# Residue by Residue: A Nanobody on a DUF2147 Domain

The target site sets a mixed chemical problem. Nonpolar side chains (Val98, Met99, Val101, Leu102) lie among charged ones: Lys104 and Arg95 are basic, Asp74 and Glu76 acidic. Tyr81, Ser31 and Gln106 add groups that can both pack and hydrogen-bond. A binder has to cover the greasy part without stranding the charges.

The target is a DUF2147 domain-containing protein, and the binder is a nanobody, numbered sequentially along its chain. Structures and binding changes alike are computed here; neither has been measured.

Target sequence: MRSIIIAAALALSAFTAQAAEPIEGNWKTASGATAQIAPCGGAYCVTLKSGKHNGKQIGKMSGSGESYKGEITDPETDKTYAGSGSVSGNSLKMRGCVMAVLCKTQTWSRL

Starting binder sequence: QVQLQESGGGSVQPGGSLTLSCAASGYSISNYDVGWFRQAPGKENEGVAAINAERGTTTYADSVKGRFTISRDNAKDTVYLRMNSLKPEDTAIYYCASTKSHGKSFPGNLYWGQGTQVTVSS

In silico complex, binder last:
Amino acid sequence: MRSIIIAAALALSAFTAQAAEPIEGNWKTASGATAQIAPCGGAYCVTLKSGKHNGKQIGKMSGSGESYKGEITDPETDKTYAGSGSVSGNSLKMRGCVMAVLCKTQTWSRL
Amino acid sequence: QVQLQESGGGSVQPGGSLTLSCAASGYSISNYDVGWFRQAPGKENEGVAAINAERGTTTYADSVKGRFTISRDNAKDTVYLRMNSLKPEDTAIYYCASTKSHGKSFPGNLYWGQGTQVTVSS
């Protein structure tokens, strides 16, 4: 009678480090403040890290690579806009629109 | 207070053209972002086109791209919407609205005109 040794297979969950998406990091906003963009619940949250609105979340963006969509808030007025972000290397074009066509684009610089 | 008056509306056949004007009074529009908006019967108000003050950057709704052209003449305090290749679905009341431009700050409160009717029918 051959003994059957049942080896328990250990399912090793390899946690691979995910490469940061281009939108992630610290950015100098149009006002000169620092904004941190970091993962939050399947999206990317935009949080001010300097200035009089330090600690305030001003955006939540979804997407990948160079293109993102979501909301962006003006911290001075608390008005929220339909937002989009376009990353090109060290530049982030943050666009905010009212009724789809009345738009402004800010260029943020990677810090 | 900002006052805007639209003109140039009317009735045209499909494929026709109209040019709308949005004239400002009581102030200079050179520092204002201006947009055209429309409301068809039973539908929500929608953006059609806009032109920014600083660089004259234009934005168009997908439904009008290639057919409509927005422009501004700051010397006349007037913004225009040239509408070509008009279709029945372009039938609406057209409004212009403006907001003071503060550099790259996102748009503030809108000041609306009275509206002008555009009707496209055979």
């Amino acid at each position: 009678m051959r003994s059957i040794i049942i080896a328990a297979a250990l399912a090793l969950s390899a946690f691979t480090a995910q490469a940061a998406e281009p939108i992630e990091g610290n950015w100098k906003t149009a006002s000169g403040a620092t904004a941190q963009i970091a993962p939050c619940g399947g999206a990317y949250c935009v949080t001010l890290k300097s200035g009089k609105h330090n600690g305030k979340q001003i955006g939540k963006m979804s997407g990948s690579g160079e293109s993102y969509k979501g909301e962006i808030t003006d911290p001075e007025t608390d008005k929220t806009y339909a937002g989009s972000g376009s990353v090109s290397g060290n530049s982030l074009k943050m666009r905010g629109c009212v009724m789809a066509v009345l738009c402004k684009t800010q260029t943020w610089s990677r810090l | 207070q900002v006052q805007l008056q639209e003109s140039g509306g009317g009735s045209v056949q499909p494929g026709g053209s109209l040019t709308l004007s949005c004239a400002a009074s009581g102030y200079s529009i050179s520092n204002y972002d201006v947009g055209w908006f429309r409301q068809a019967p039973g539908k929500e108000n929608e953006g059609v086109a806009a032109i920014n003050a600083e660089r004259g950057t234009t934005t168009y709704a997908d439904s009008v791209k290639g057919r409509f052209t927005i422009s501004r003449d700051n010397a006349k305090d007037t913004v225009y919407l040239r509408m070509n290749s008009l279709k029945p679905e372009d039938t609406a009341i057209y409004y212009c609205a403006s907001t003071k431009s503060h550099g790259k700050s996102f748009p503030g409160n809108l000041y609306w005109g009275q509206g002008t009717q555009v009707t496209v029918s055979s």

In the starting model, the binder's CDR3 supplies most of the contacts, with Phe106 and Pro107 at their center. Asp33 in CDR1 forms a salt bridge with the target's Lys104, while framework residues Phe37, Asn45 and Trp112 rest against Met99.

## 1. Ala50Val, Ser101Asp, His102Asp, Asn109Glu

Ala50, in CDR2, packs against the target's Val101 and Leu102. The other three replacements are in CDR3, where Ser101 hydrogen-bonds to Lys104, His102 only grazes Lys104, and Asn109 only grazes Lys79.

With these four replacements, the binder is predicted to bind the target less tightly. The starting design remains the running best. The model gives no dependable placement for the new side chains. Acids near two lysines look reasonable on charge alone, so the contacts do not explain the loss.

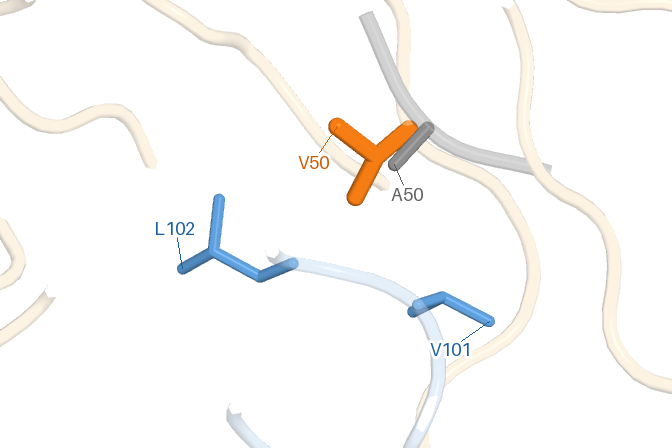
Close-up of Ala50Val with the target's Val101 and Leu102; the old side chain is gray, the new one orange and the target's residues blue. In every panel, a dashed line is a polar contact in that particular model; some don't hold up in repeat predictions, and the text doesn't count them.

## 2. Asp33Phe, Ser101Ile, Phe106Trp, Pro107Phe

Asp33 holds its salt bridge with the target's Lys104, and Ser101 hydrogen-bonds to the same lysine. In CDR3, Phe106 packs across Ile72, Tyr81, Arg95, Gly96, Lys104 and Gln106, while Pro107 packs on Tyr81, Val98, Leu102 and Lys104.

The interaction between the target and this variant benefits, according to the prediction, and the variant becomes the running best. Phe33 now packs on Leu102 and Lys104. Trp106 adds Asp74 and Met94 to its predecessor's contacts, and its backbone hydrogen-bonds to Asp74 and Lys104. Phe107 adds Gly96, Cys97 and Cys103. The larger aromatic surface probably outweighs the lost salt bridge, though the four replacements cannot be separated.

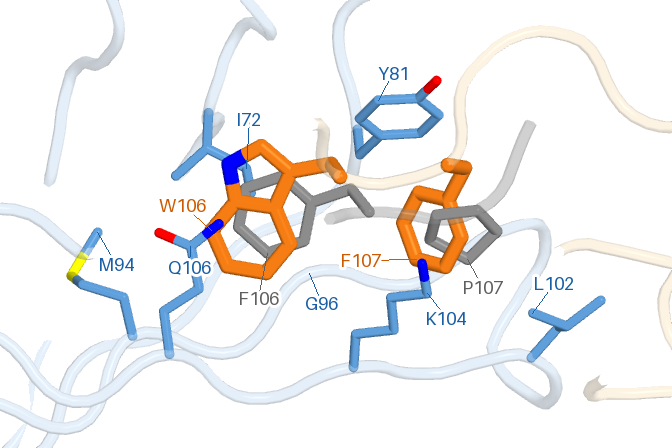
Close-up of Phe106Trp and Pro107Phe with the target's Ile72, Tyr81, Met94, Gly96, Leu102, Lys104 and Gln106.

## 3. Lys104Tyr, Leu110Phe

Both positions are in CDR3. The binder's Lys104 makes only slight contact with the target's Gln106, and Leu110 packs on Val98.

Once the two replacements are introduced, the binder becomes, by computation, a tighter one, and it is carried forward as the running best. Tyr104 packs on Thr77, and its backbone hydrogen-bonds to the target's Lys104. Phe110 keeps Val98 and reaches Leu102. Nearby, the backbone of Ser105 gains hydrogen bonds to Asp74 and Gln106. The likely benefit is broader aromatic contact, with no credit assignable to either replacement alone.

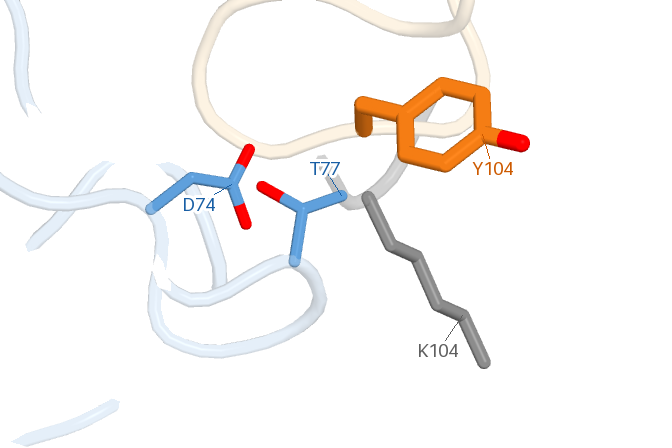
Close-up of Lys104Tyr with the target's Asp74 and Thr77, the old binder laid onto the new pose.

## 4. Gly35Ile, Thr59Val, Trp106Asp

Gly35, in CDR1, has no steady contact with the target. Thr59, in CDR2, packs on Val101. Trp106 is the broad CDR3 anchor, touching Ile72, Asp74, Tyr81, Met94, Arg95, Gly96, Lys104 and Gln106.

Following these replacements, the complex with the target is predicted to be far less stable, and the running best is unchanged. No trustworthy arrangement emerges for the new residues. A small acid cannot supply the nonpolar surface of tryptophan, which may account for much of the loss, but the other two changes could contribute.

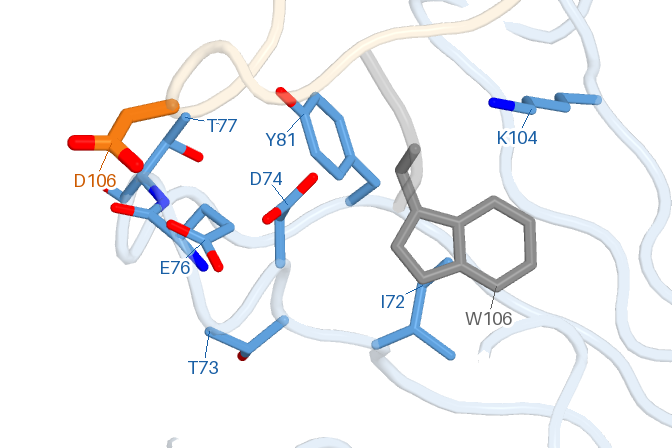
Close-up of Trp106Asp with the target's Ile72, Thr73, Asp74, Glu76, Thr77, Tyr81 and Lys104, the variant laid onto the earlier design's pose.

## 5. Phe33Ile, Ser105Asn

Phe33 packs on the target's Leu102 and Lys104. Ser105, in CDR3, hydrogen-bonds through its backbone to Asp74, Lys104 and Gln106, and through its side chain to Gln106.

All told, this variant is predicted to bind the target more weakly, so the previous design stays in place. Ile33 keeps Leu102 but loses Lys104. Asn105 packs on Asp74 and Glu76, yet only its backbone bond to Lys104 survives. Neighboring Tyr104 leaves Thr77 for Ser31 and loses its own backbone bond. The thinner hydrogen bonding is a plausible cause, alongside the smaller nonpolar surface at 33.

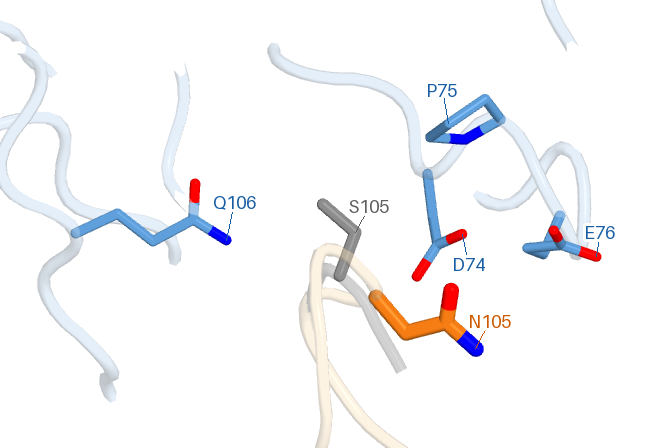
Close-up of Ser105Asn with the target's Asp74, Pro75, Glu76 and Gln106.

## 6. Phe33Asp, Tyr104Ser

Phe33 packs on the target's Leu102 and Lys104. Tyr104 packs on Thr77 and hydrogen-bonds to Lys104 through its backbone.

Once both replacements are in the sequence, affinity is expected to be much lower, and the running best holds. Asp33 only skims Leu102 and Cys103, and the salt bridge seen in the starting design does not return. Ser104 packs on Ser31 and bonds to Gln106 through its backbone, while Ser105 loses its backbone bonds to Asp74 and Gln106. Two small polar side chains probably give too little contact in place of two aromatic rings.

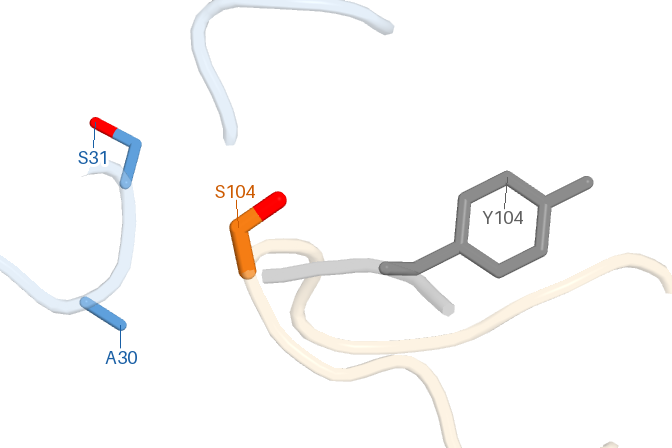
Close-up of Tyr104Ser with the target's Ala30 and Ser31, the old binder laid onto the new pose.

## 7. Phe33Asp, Tyr104Lys, Trp106Phe, Phe107Pro

These four replacements restore the starting residues at their positions. They remove Phe33 from Leu102 and Lys104, Tyr104 from Thr77, Trp106 from its wide contact area, and Phe107 from Tyr81, Gly96, Val98, Leu102, Cys103 and Lys104.

With this set of changes, the binder is modelled as binding the target far less tightly. It is not carried forward. The predicted interface is too uncertain to read new contacts. The result fits a loss of aromatic surface, but it tests the group and not its members.

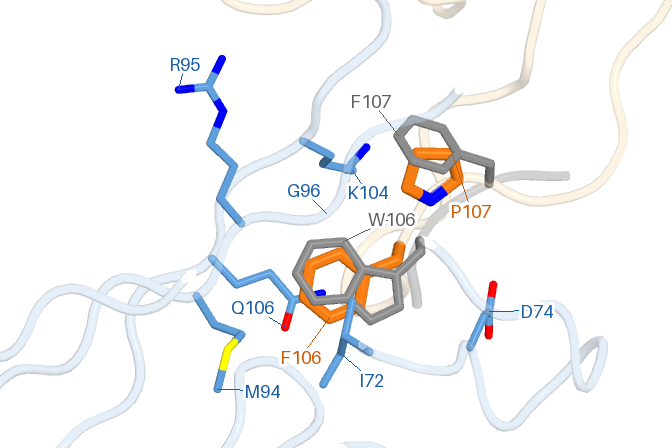
Close-up of Trp106Phe and Phe107Pro with the target's Ile72, Asp74, Met94, Arg95, Gly96, Lys104 and Gln106.

## 8. Phe33Tyr, Phe107Trp

Phe33 packs on the target's Leu102 and Lys104. Phe107 packs on Tyr81, Gly96, Val98, Leu102, Cys103 and Lys104, with a backbone hydrogen bond to Tyr81.

The interaction between the target and this variant suffers badly in the prediction, leaving the running best as it was. Tyr33 keeps both contacts, and Trp107 keeps the packing of Phe107. The damage shows next door: Tyr104 loses Thr77 and its backbone bond to Lys104, and Ser105 loses its backbone bond to Asp74. Tryptophan's extra bulk may disturb these neighbors, though the shared change at 33 leaves this open.

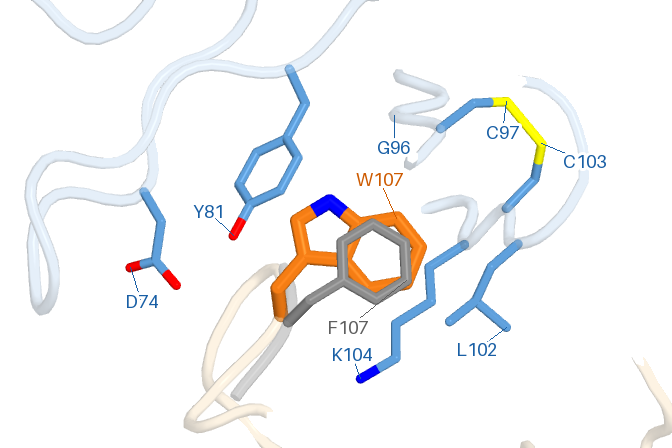
Close-up of Phe107Trp with the target's Asp74, Tyr81, Gly96, Cys97, Leu102, Cys103 and Lys104.

## 9. Ser28Thr, His102Lys, Ser105Tyr

Ser28 in CDR1 and His102 in CDR3 have no steady target contact. Ser105 hydrogen-bonds through its backbone to Asp74, Lys104 and Gln106, and through its side chain to Gln106.

Once these replacements are introduced, the binder becomes a tighter one in the model, and this variant is the new running best. Tyr105 keeps all three backbone bonds, adds a hydrogen bond to Ser31, and packs on Ser31, Leu48, Ile58 and Pro75. Thr28 and Lys102 still touch nothing steadily. A ring that also carries a hydroxyl suits this mixed surface, so Tyr105 is the likeliest source of the gain, though it is not isolated.

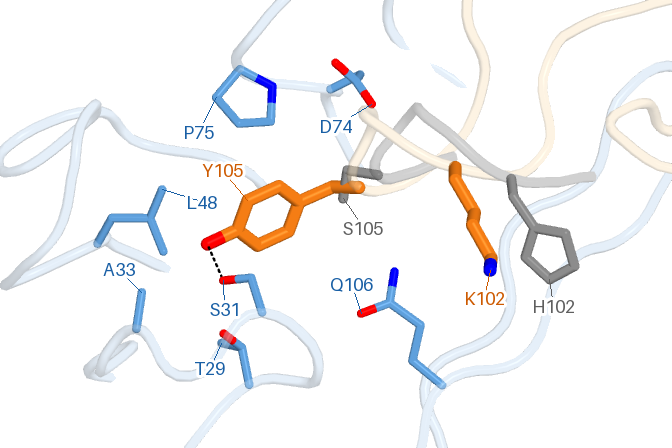
Close-up of Ser105Tyr and His102Lys with the target's Thr29, Ser31, Ala33, Leu48, Asp74, Pro75 and Gln106.

## 10. Tyr104Arg, Tyr105Asn, Phe107Tyr, Gly108Asn

Tyr104 now packs on the target's Asp74, Glu76 and Thr77. Tyr105 covers Ser31, Leu48, Ile58 and Pro75, Phe107 sits against Tyr81, Gly96, Cys97, Val98, Leu102, Cys103 and Lys104, and Gly108 grazes Thr77.

Following these replacements, the complex is predicted to be much less stable, and the running best keeps its place. The new side chains cannot be placed with any assurance. Asparagine is too small to replace tyrosine's nonpolar contacts at 105, a probable part of the loss. The share of the other three is unknown.

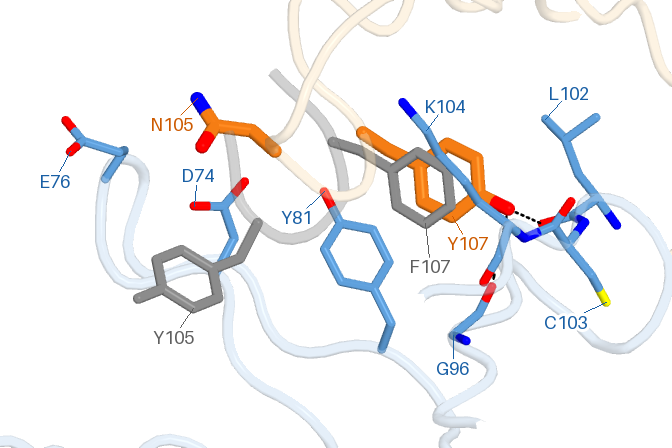
Close-up of Phe107Tyr and Tyr105Asn with the target's Asp74, Glu76, Tyr81, Gly96, Leu102, Cys103 and Lys104.

## 11. Asn52Asp, Thr99Val, Lys100Pro

Asn52, in CDR2, and the binder's Lys100, in CDR3, have no steady target contact. Thr99, also in CDR3, only brushes Leu102.

All told, this variant is predicted to bind the target far more weakly, and it is set aside. Val99 lightly touches Val98 and Leu102, and Pro100 lightly touches Lys104. The one listed loss is Tyr104's backbone bond to Lys104. Proline's rigidity may disturb the loop, but such small contact changes do not explain so large a drop.

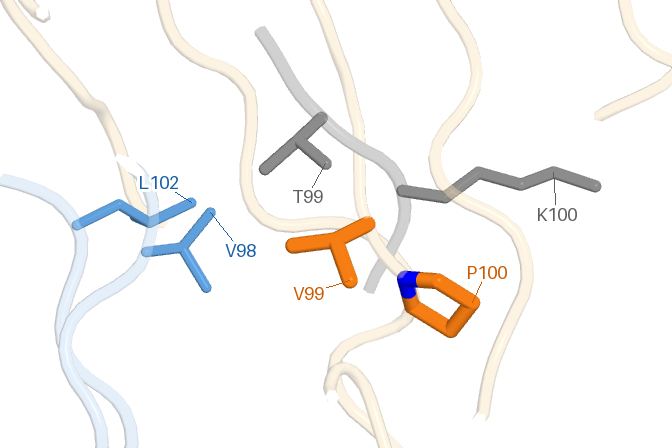
Close-up of Thr99Val and Lys100Pro with the target's Val98 and Leu102.

## 12. Tyr104Glu, Tyr105Asn, Asn109Ile

Tyr104 packs on the target's Asp74, Glu76 and Thr77, and Tyr105 on Ser31, Leu48, Ile58 and Pro75. Asn109 has no steady contact.

Once these replacements are in the sequence, affinity is expected to be far lower; the running best does not change. Glu104 shifts to Ser31. Asn105 packs on Asp74 and Glu76, keeping only the backbone bond to Lys104. Ile109 still finds no steady partner. An added acid is poorly matched to the neighborhood of Asp74 and Glu76, which may contribute.

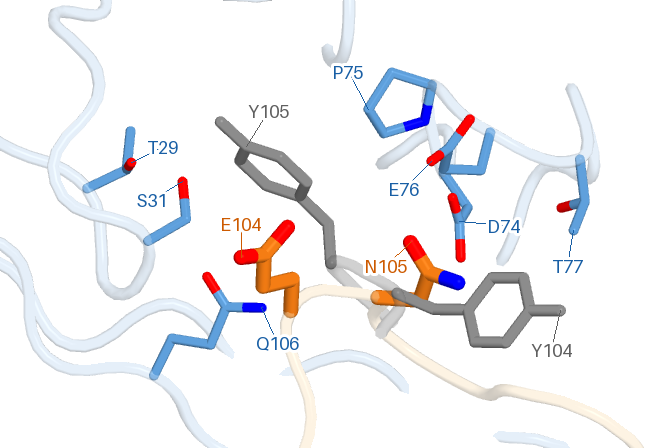
Close-up of Tyr105Asn and Tyr104Glu with the target's Thr29, Ser31, Asp74, Pro75, Glu76, Thr77 and Gln106.

## 13. Thr59Leu, Tyr104Trp, Tyr105Leu, Phe110Trp

Thr59 packs on the target's Val101, and Phe110 on Val98 and Leu102. Tyr104 lies against Asp74, Glu76 and Thr77, while Tyr105 packs on four residues and hydrogen-bonds to Ser31.

With these replacements, the binder appears, in the prediction, to bind the target far less tightly. The running best stands. Leu59 keeps Val101. Trp104 packs on Ser31, Leu48, His53, Pro75 and Glu76, and Trp110 adds a hydrogen bond to Tyr81. Leu105 packs only on Pro75 and Trp108, keeping backbone bonds to Asp74 and Gln106. Leucine has no hydroxyl to replace the bond to Ser31, one possible weakness among several changes.

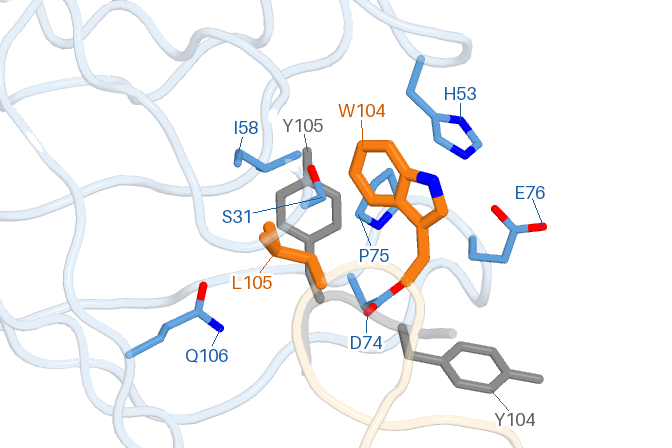
Close-up of Tyr105Leu and Tyr104Trp with the target's Ser31, His53, Ile58, Asp74, Pro75, Glu76 and Gln106.

## 14. Phe33Met, Phe107Lys

Phe33 packs on the target's Leu102 and Lys104. Phe107 packs on Tyr81, Gly96, Cys97, Val98, Leu102, Cys103 and Lys104.

The interaction between the target and this variant suffers severely by computation, so nothing is carried forward. The model offers no reliable new contacts. A positive charge at 107 would sit among nonpolar groups and near the target's own Lys104, a likely mismatch, although Met33 may also matter.

## 15. Tyr105His, Phe107Pro

Tyr105 hydrogen-bonds to the target's Ser31 and packs on Ser31, Leu48, Ile58 and Pro75. Phe107 covers the stretch from Gly96 to Val98, along with Tyr81, Leu102, Cys103 and Lys104.

Once the two replacements are introduced, the binder becomes a much weaker one in the prediction, and the running best remains. Where the new residues settle is unclear. Proline lacks phenylalanine's aromatic surface, which probably costs contact at 107; the effect of His105 cannot be separated.

## 16. Ile101Met, Tyr104Thr

Ile101, in CDR3, hydrogen-bonds to the target's Lys104 through its backbone. Tyr104 does the same and also packs on Asp74, Glu76 and Thr77.

Following these replacements, the complex is predicted to be about equally stable, and the running best is retained. Met101 keeps the backbone bond. Thr104 gives up the packing but bonds to Lys104 through both backbone and side chain. Tyr105 gains Asp74 and loses Ser31, while Thr99 gains Leu102. The new polar contact may offset the lost packing.

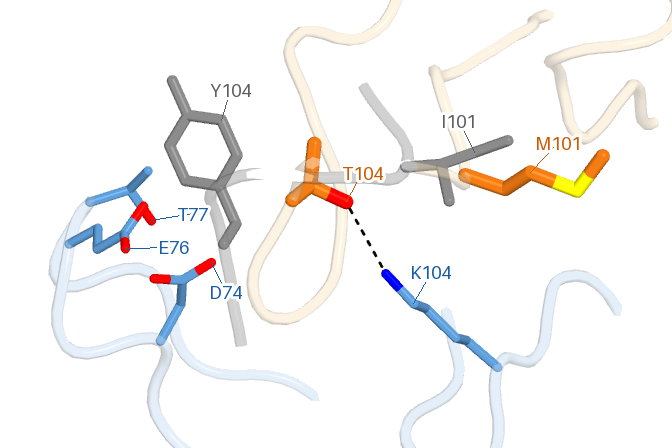
Close-up of Tyr104Thr and Ile101Met with the target's Asp74, Glu76, Thr77 and Lys104.

## 17. Gly103Leu, Tyr105Trp, Phe110Asp

Gly103, in CDR3, has no steady contact. Tyr105 bonds to the target's Ser31 and packs around it, and Phe110 packs on Val98 and Leu102.

All told, this variant is predicted to bind the target more weakly, and it does not displace the running best. Trp105 packs on Thr29, Ser31, Leu48, Pro75 and Glu76 but loses the bond to Ser31 and the backbone bond to Asp74. Leu103 and Asp110 make only marginal contacts, with Lys104 and Lys79. The binder's Lys102 gains a salt bridge with Asp74. Asp110 cannot replace phenylalanine's nonpolar contact, a likely part of the cost.

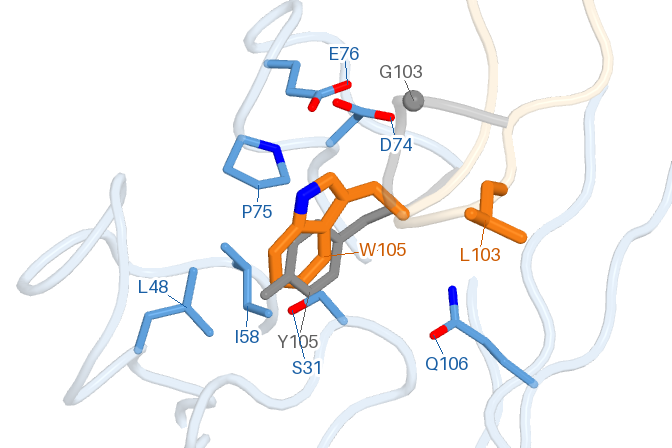
Close-up of Tyr105Trp and Gly103Leu with the target's Ser31, Leu48, Ile58, Asp74, Pro75, Glu76 and Gln106.

## 18. Thr99Leu, Tyr104Thr, Trp106Arg, Phe107Trp

Thr99 brushes the target's Leu102, and Tyr104 packs on Asp74, Glu76 and Thr77. Trp106 and Phe107 form the broad aromatic center of CDR3.

Once these replacements are in the sequence, affinity is expected to be far lower, and the running best is kept. No new contact can be assigned with confidence. Arg106 would bring positive charge close to the target's Arg95 and Lys104, a plausible source of repulsion, but the combination does not isolate it.

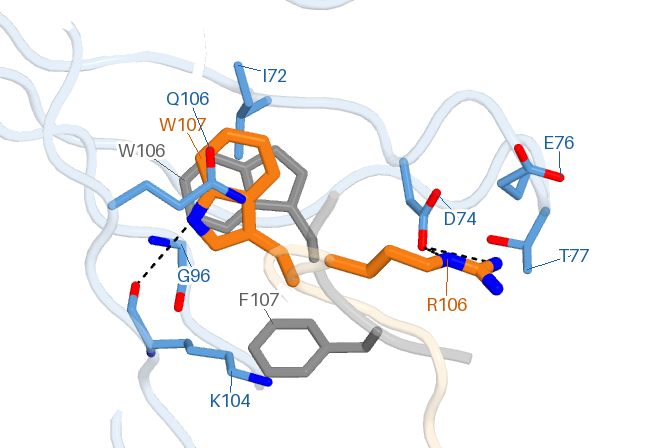
Close-up of Phe107Trp and Trp106Arg with the target's Ile72, Asp74, Glu76, Thr77, Gly96, Lys104 and Gln106.

## 19. Tyr104His, Phe110Tyr

Tyr104 packs on the target's Asp74, Glu76 and Thr77, with a backbone bond to Lys104. Phe110 packs on Val98 and Leu102.

With both replacements, the binder is predicted to bind the target far less tightly, and the running best is again unchanged. His104 keeps only the backbone bond. Tyr110 keeps Val98 but loses Leu102, which Thr99 now touches. Lost packing may contribute, yet Thr104 lost the same contacts at 104 without a clear penalty, so the contacts do not settle the cause.

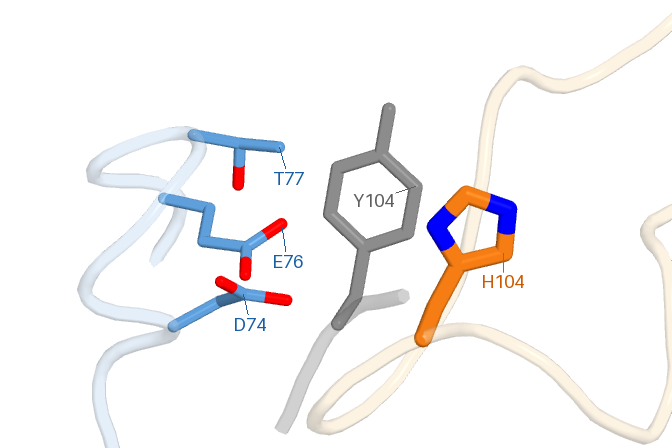
Close-up of Tyr104His with the target's Asp74, Glu76 and Thr77.

## The best design

The best design overall is the variant with Ser28Thr, His102Lys and Ser105Tyr, built on the two earlier sets of replacements that were carried forward. It is predicted to bind far more strongly than the starting design.

Final binder sequence: QVQLQESGGGSVQPGGSLTLSCAASGYTISNYFVGWFRQAPGKENEGVAAINAERGTTTYADSVKGRFTISRDNAKDTVYLRMNSLKPEDTAIYYCASTKIKGYYWFGNFYWGQGTQVTVSS

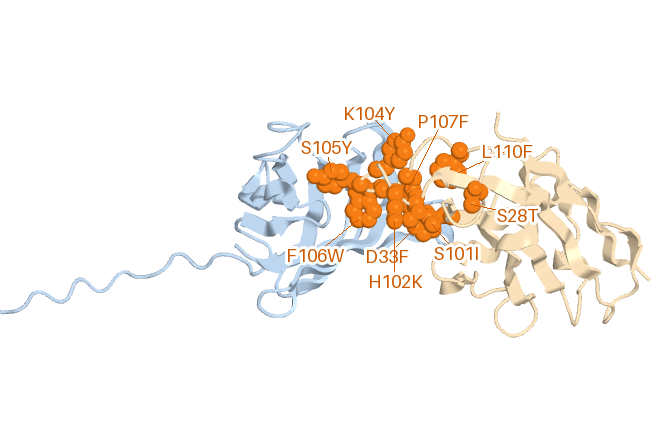
The whole final complex, with the target pale blue, the binder pale orange, and the side chains that differ from the start shown as orange spheres.

## What this target wants from a binder

The predictions favor a CDR3 rich in aromatic side chains. Position 106 carries the widest contact, and tryptophan is the best residue found there; the variants with aspartate, arginine or a return to phenylalanine all fare far worse, always alongside other changes. Position 107 favors phenylalanine, which covers Tyr81, Val98 and Leu102. Every variant that replaces it with tryptophan, tyrosine, lysine or proline falls far behind, so neither more bulk nor added polarity appears helpful.

Position 105 favors tyrosine, whose ring packs near Leu48, Ile58 and Pro75 while its side chain bonds to Ser31. Asparagine, leucine, histidine and tryptophan all appear in weaker variants. Position 104 is more forgiving: tyrosine serves well, and threonine holds level in one pairing, but variants with serine, glutamate or histidine do poorly. Position 110 favors phenylalanine against Val98 and Leu102.

In CDR1, phenylalanine at 33 suits Leu102 and Lys104 better than the original aspartate appears to, though no variant tests it alone. Around this core, Phe37, Asn45, Ala50 and Thr59 support the contact with Met99, Val101 and Leu102.

What to avoid, on these predictions, is charge or small polar side chains where the aromatic core packs, and proline at position 100. Contact counts alone are a poor guide, since several variants keep much of their packing and still lose ground. Most replacements came in groups, so these preferences are best read as patterns and not as proof for any single residue.